A nanobody against a YdhG-like domain-containing protein

Our target is a YdhG-like domain-containing protein from Gammaproteobacteria: MQSDIENKFDAYPADARQRLYEIRRLIFEMADELKLGVITEELKWGEASYCSKIGSPIRLDWKEKHPNQVSLFVHCQTQLMETYKELYADRLAFVGKREIQLPLSAPMPLTELRSCIAMALQYHQLKHLPLLGA

Our starting binder is a nanobody of 118 residues: QVQLVESGGGLVQPGGSLRLSCAASGFTFSRYGMNWYRQVPGQGLEWVTSITHGGNPHYADSVKGRFTVSRDNPKSTVSLQMNSLKPEDTGVYYCMAVVYSPGLTFHWGQGTQVTVSS

Predicted complex (target, then binder):
């Protein structure tokens, strides 16, 4: 399988590549657990993008200027980042209105990340609720 | 297991008041928002009000100024004070929680009937 996203990730350093594939796997696992159907996986503006039919896009990338981390991005006009900050400000690192920073030196924060992914993948079911139900 | 149990419904005349309560168990109540919906006869579920984990209330336009939601975290209860009731407020009222550890799941109570009629 040699998608545009695979070509992009495979060009990255091994530790970043491995972590990006781990997060990708988690996105597909969560979609299956939540019965969300097909995840649209595509390259959008140079970033790997993942979206369910009822969700808001998640994007994953690694940037050369910050080589010791990967990033999960969400849409800046949603309630997602506000909700993540309310719940996880002392557990996750955030930049602006769209970015979670995930240091490669730390274990993947599965509990927090599963919640963040689930909220994004089900965004339209949650968006009428303040803080997406928090 | 998560449980939500509503109470306080009944028959009331237009202009009257009722206070609904929802008792919650099986999750850390203070970490989650709580929500009220209603099922109006012949229509789908309608969101009525929410209160965040921090106690910030939000209301549908049709109930603003008449309904007040509150929470009591030590007792794991959310309450809905309904004033100036109208016949169009008639329906089954449900409390709901979105619990996202592990995963993200929706939990509903069995509902309590509110009837506003002369």
């Amino acid at each position: 399988m040699q998608s545009d996203i695979e070509n992009k990730f495979d060009a990255y350093p091994a530790d970043a590549r491995q972590r990006l594939y781990e997060i990708r796997r988690l996105i597909f696992e969560m979609a299956d657990e939540l019965k969300l159907g097909v995840i649209t996986e595509e390259l959008k503006w140079g970033e790997a993008s993942y979206c369910s039919k009822i969700g808001s896009p998640i994007r994953l990338d690694w940037k050369e200027k910050h080589p010791n981390q990967v990033s999960l991005f969400v849409h800046c006009q949603t309630q997602l980042m506000e909700t993540y900050k309310e719940l996880y400000a002392d557990r996750l690192a955030f930049v602006g209105k769209r970015e979670i920073q995930l240091p490669l030196s730390a274990p993947m924060p599965l509990t927090e990340l599963r919640s963040c992914i689930a909220m994004a993948l089900q965004y339209h079911q949650l968006k009428h609720l303040p803080l997406l139900g928090a | 297991q998560v449980q939500l149990v509503e109470s306080g419904g009944g028959l009331v005349q237009p202009g009257g008041s009722l206070r609904l309560s929802c008792a919650a168990s099986g999750f850390t109540f203070s970490r989650y928002g709580m929500n009220w919906y209603r099922q109006v006869p012949g229509q789908g579920l309608e969101w009525v009000t929410s209160i965040t984990h921090g106690g910030n209330p939000h209301y549908a336009d049709s109930v603003k100024g008449r309904f007040t939601v509150s929470r009591d975290n030590p007792k794991s209860t959310v309450s809905l004070q309904m004033n100036s009731l109208k016949p169009e407020d008639t329906g089954v009222y449900y409390c709901m929680a979105v619990v996202y550890s592990p995963g993200l799941t929706f939990h509903w109570g069995q509902g309590t009937q509110v009837t506003v009629s002369s």

The site combines a helical surface of the target, including L87, A118, M119 and L126, with a C-terminal loop ending at A134. The binder's CDR3 rests against the helices, CDR2 covers target P130, and CDR1 forms backbone hydrogen bonds with the loop's end. Numbering is sequential along each chain, rather than by an antibody scheme.

Every structure and change in binding here is computed, not measured. We compare each candidate with the reference, the best design so far, and carry substitutions forward only when they improve on it.

We begin with T52R, which is predicted to be a far worse binder than the reference. The threonine lies against target P130 and L131, whereas with arginine the binder cannot be placed reliably. A long, charged side chain may be hard to fit beside this nonpolar stretch.

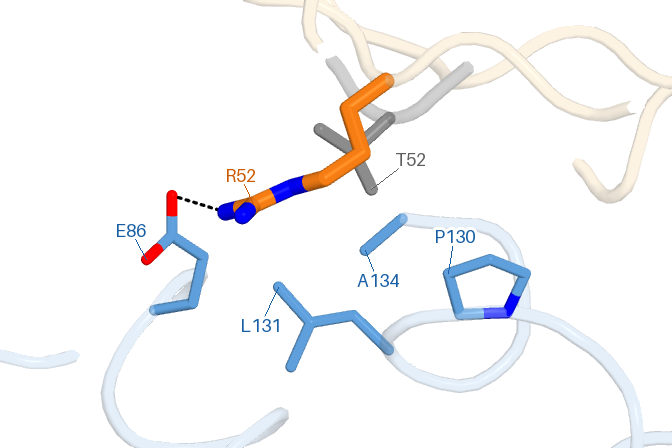
T52R near target E86, P130, L131 and A134, with the old side chain gray, the new one orange and target residues blue. Here and below, any dashes link polar atoms that lie close in one sampled model; the text goes by what most predictions agree on, which may be fewer bonds.

H58M is predicted to leave binding about unchanged. Histidine and methionine both rest on target P130, suggesting that this contact needs no particular polar group. We keep H58.

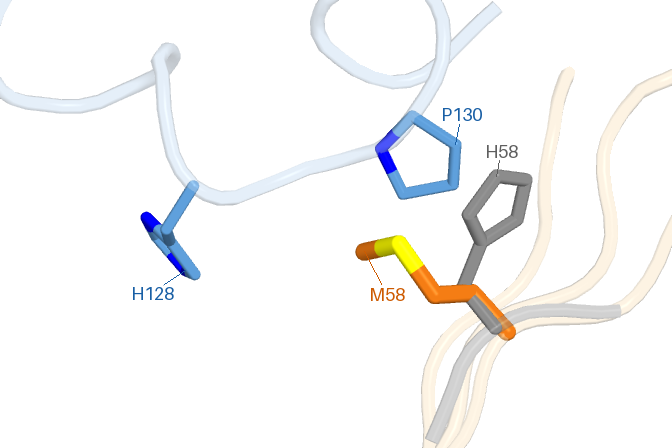
H58M beside target H128 and P130.

With S50Y, a great deal of predicted affinity is lost. The small serine sits against target P130, and the tyrosine variant yields no dependable model of the complex. Plausibly, a large, rigid ring crowds the loop.

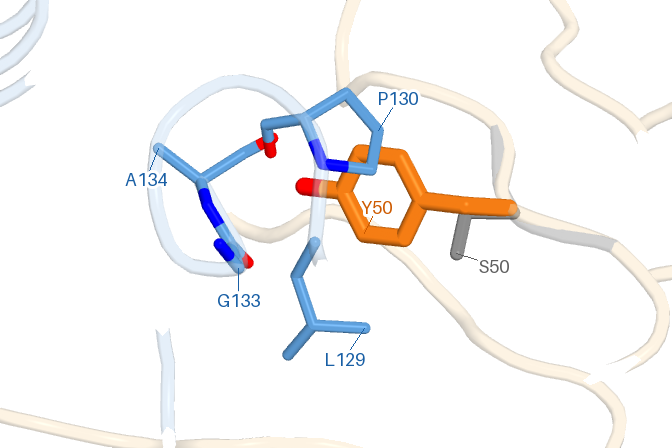
S50Y laid onto the earlier pose, with target L129, P130, G133 and A134.

Relative to the reference, N35F greatly weakens the modelled association. The asparagine only grazes target L129, yet phenylalanine leaves the binder without a convincing placement. Even a lightly contacting position may have limits on size or polarity.

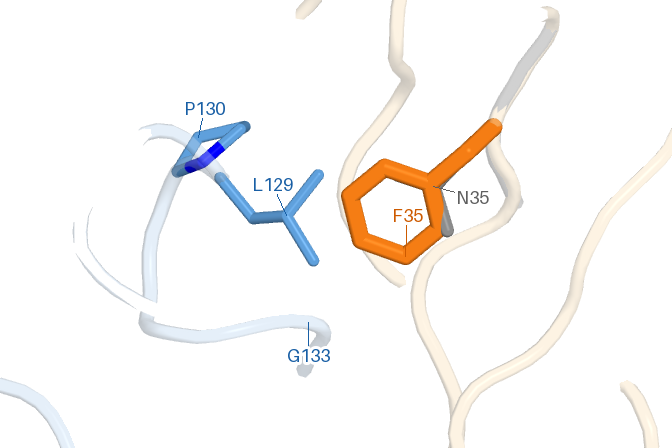
N35F laid onto the earlier pose, with target L129, P130 and G133.

As a result of H53F/V98I/V99T, predicted affinity decreases. Binder H53 hydrogen-bonds to target E86 and the A134 backbone, while phenylalanine leans on target L87 and Y88 instead. Position 98 moves from target L126 to G133, and position 99 has no lasting contact either way. The binder shifts, losing hydrogen bonds from its G33 and Y37. The new packing apparently fails to repay these losses, though we cannot blame any one substitution.

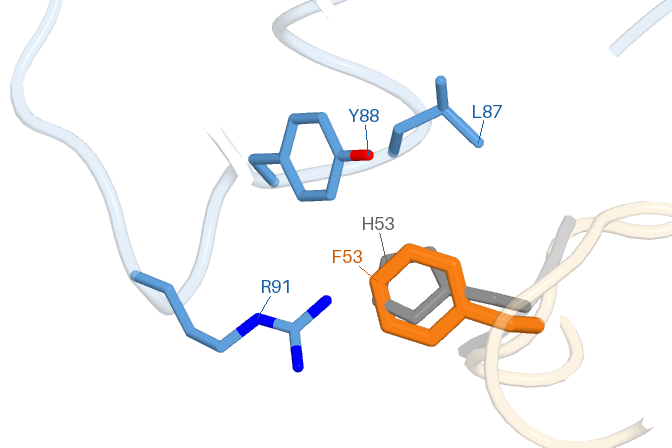
H53F with target L87, Y88 and R91, the old binder laid onto the new pose.

The complex bearing S101Y/G103L is predicted to be tighter. Where serine has no stable contact, Y101 reaches target T111, and where glycine just brushes target M30, L103 meets target E33 and L34. The binder's backbone gains a hydrogen bond from P102 to target R114 and loses one from Y100 to target S115. The larger side chains probably help by covering more helical surface, and together they enter the reference.

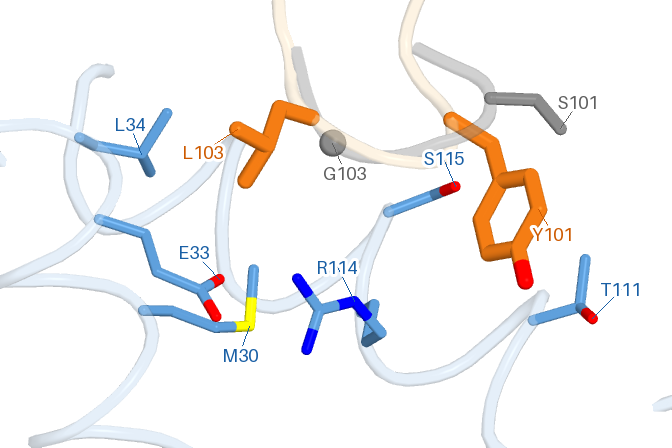
S101Y/G103L with target M30, E33, L34, T111 and R114.

V98Y/Y101W is expected to be a far worse binder than this new reference. Y98 keeps the contact with target L126 and adds a hydrogen bond to target Q122, while W101 stays on target T111. However, binder G33 and Y100 lose hydrogen bonds to the terminal loop's backbone. The extra bulk may disturb the hold on that loop.

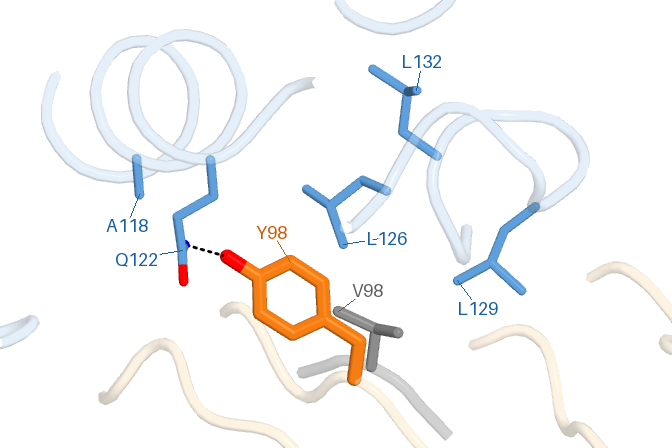
V98Y among target A118, Q122, L126, L129 and L132.

Y101F/L104I is predicted to weaken binding sharply. The ring at 101 still meets target T111. Isoleucine at 104 retains target A118 and M119 but lacks leucine's contacts with Q122 and L126, and binder P102 loses its bond to target R114. The altered branching may fit the helix poorly, although the missing hydroxyl at 101 could also matter.

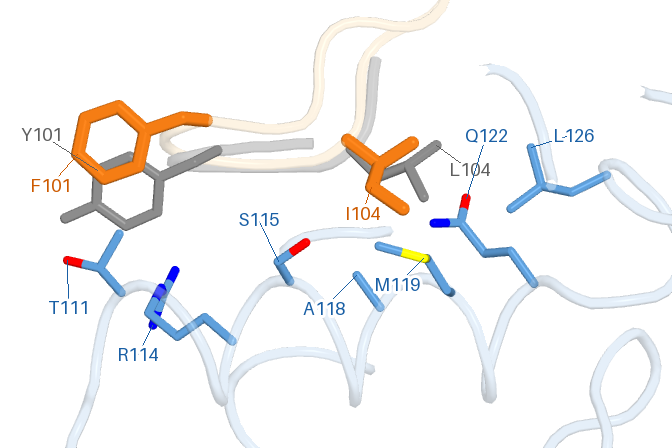
Y101F/L104I with target T111, A118, M119, Q122 and L126.

With Y100L/Y101N/L104R, computed affinity is lost. Binder Y100 contacts target L87, M119 and A134 and hydrogen-bonds to the loop backbone; leucine, lacking a hydroxyl, settles against target R114 and A118. N101 lets go of target T111, and R104 leaves leucine's largely nonpolar patch to skim target L34. The cost probably reflects some combination of these losses.

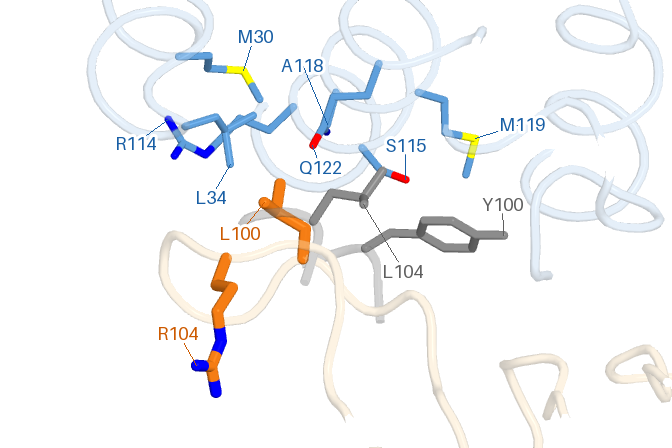
Y100L and L104R with target L34, R114, A118, M119 and Q122.

Relative to the reference, Y32L strengthens the predicted association. Both tyrosine and leucine make only glancing contact with target G133 and A134, so the contacts do not explain the gain. We carry L32 forward.

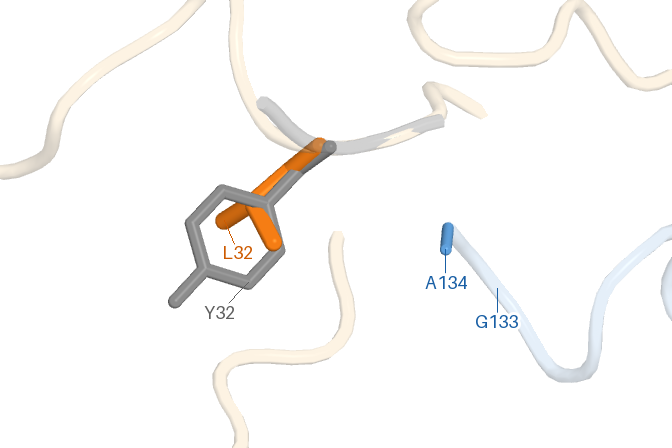
Y32L beside target G133 and A134.

As a result of T28D/S50L/T52V, predicted affinity increases. The binder shifts: position 50 moves from target P130 to L131 and A134, and position 52 from target P130 and L131 to E86. Position 28 has no steady contact before or after. Binder G33 loses its backbone bonds to the loop, and H53 its bond to target E86. In exchange, binder N35 bonds to the target's G133 backbone, N56 bonds to target E86, and W47 covers target P130. Moderate nonpolar side chains in CDR2 may favor this seating, but their effects are not separated. All three substitutions join the reference.

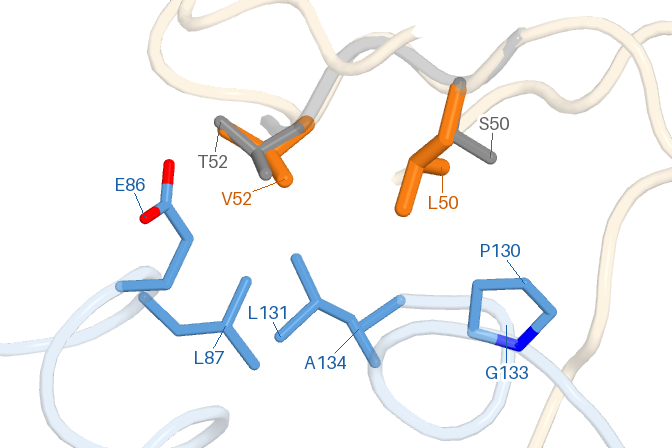
S50L and T52V with target E86, P130, L131 and A134, the old binder laid onto the new pose.

The complex bearing Y100E is predicted to be looser. Glutamate hydrogen-bonds to target S115 and touches A118 and M119, but gives up tyrosine's packing against target L126 and A134 and its bonds to the L132 and A134 backbone. This single substitution suggests that tyrosine is valuable because it bridges helix and loop.

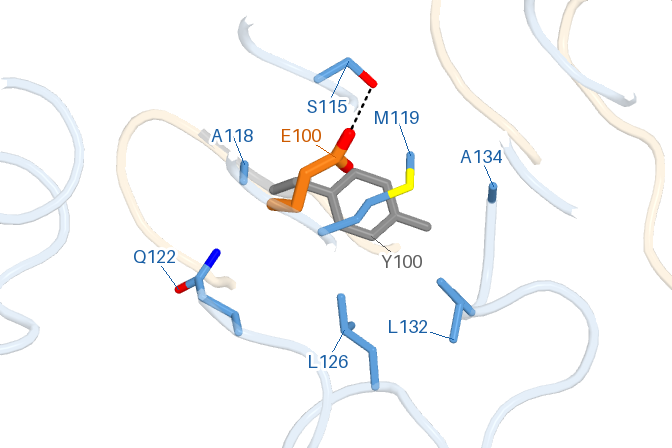
Y100E with target S115, M119, L126, L132 and A134.

V52I/V98N is modelled as a far worse binder than the reference. I52 keeps target E86 and adds L87. At 98, packing against target G133 becomes a hydrogen bond to its backbone, while binder N35 loses its own bond there. The two asparagines may compete for one partner, though I52 could share the blame.

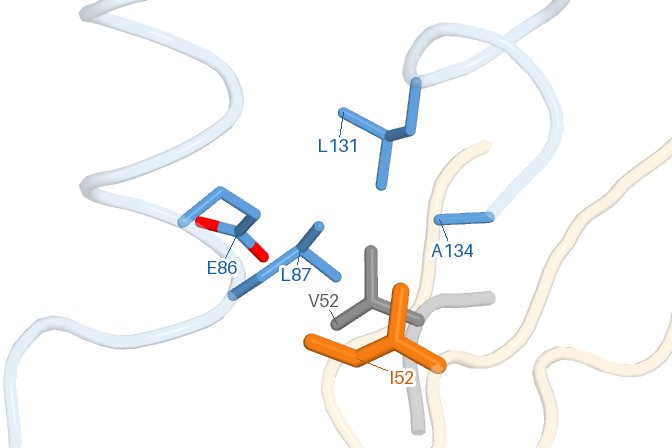
V52I with target E86, L87, L131 and A134.

N35L/L103Y is predicted to weaken binding greatly. L35 lies against target P130 and G133, but its side chain cannot replace asparagine's hydrogen bond. Position 103 stays marginal, brushing target L34 and now E33. Together with N35F, this suggests a preference for a small polar residue at 35, although Y103 may contribute.

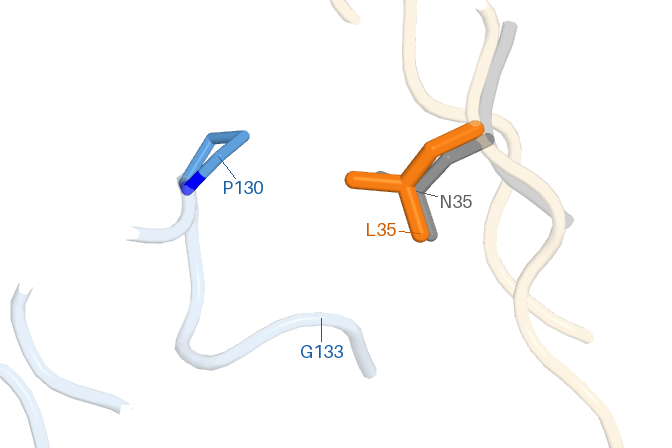
N35L beside target P130 and G133.

With P102M, much of the predicted affinity is lost. Proline only skims target E33 and L34, and methionine does no more with target L34 and Q122. Elsewhere, despite some new contacts, binder N35 and V98 lose their hold on target G133, and Y100 leaves target L126. Proline restricts the backbone, so its role may be to shape CDR3.

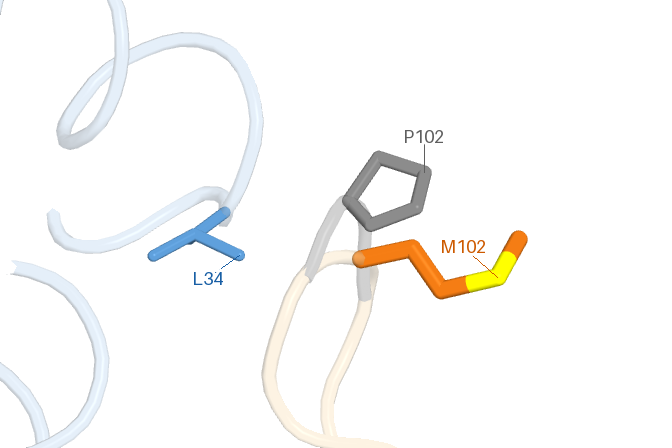
P102M beside target L34.

Relative to the reference, M96E/V98L/L103P greatly weakens the computed association. Beforehand, V98 sits against target G133, while M96 and L103 lightly touch target L129 and L34, respectively. Afterward, there is no reliable complex to inspect. A charge near the nonpolar loop, crowding at 98 or a constrained CDR3 backbone could each be responsible.

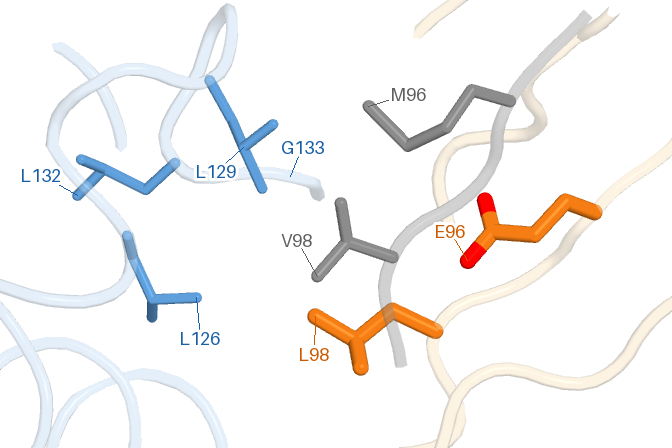
M96E and V98L with target L126, L129, L132 and G133.

The best design overall carries T28D/Y32L/S50L/T52V/S101Y/G103L and is predicted to bind far better than the start, with a confidently modelled interface: QVQLVESGGGLVQPGGSLRLSCAASGFDFSRLGMNWYRQVPGQGLEWVTLIVHGGNPHYADSVKGRFTVSRDNPKSTVSLQMNSLKPEDTGVYYCMAVVYYPLLTFHWGQGTQVTVSS

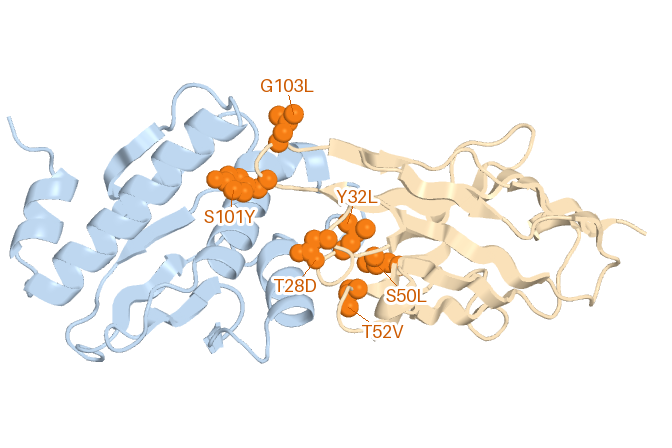
The final complex, with the target pale blue, the binder pale orange and side chains that differ from the start as orange spheres.

So what does this target want? The predictions favor a binder that holds the terminal loop and the helices together. Binder Y100 does both, combining an aromatic ring for packing with a hydroxyl for the loop backbone. Around that loop, they favor a small hydrogen-bonding residue at binder position 35 and nonpolar packing from W47, L50 and V98. Nearby, target E86 receives packing from binder V52 and hydrogen bonds from N56 and H58, while binder H53 engages target L87.

On the helices, the favored design places L104 and F106 against target L126. Its Y101 ends up against target M30, L34 and R114, with a hydrogen bond to target E33. Binder L32 and P102 are also favored, despite little direct contact.

The predictions argue against large rings at binder positions 35 and 50, arginine at 52 and glutamate at 100. Less certainly, since these substitutions come only in combinations, they discourage replacing V98 or L104. Throughout, new contacts tend to pay off only when the binder keeps, or replaces, its hydrogen bonds to the target's terminal backbone.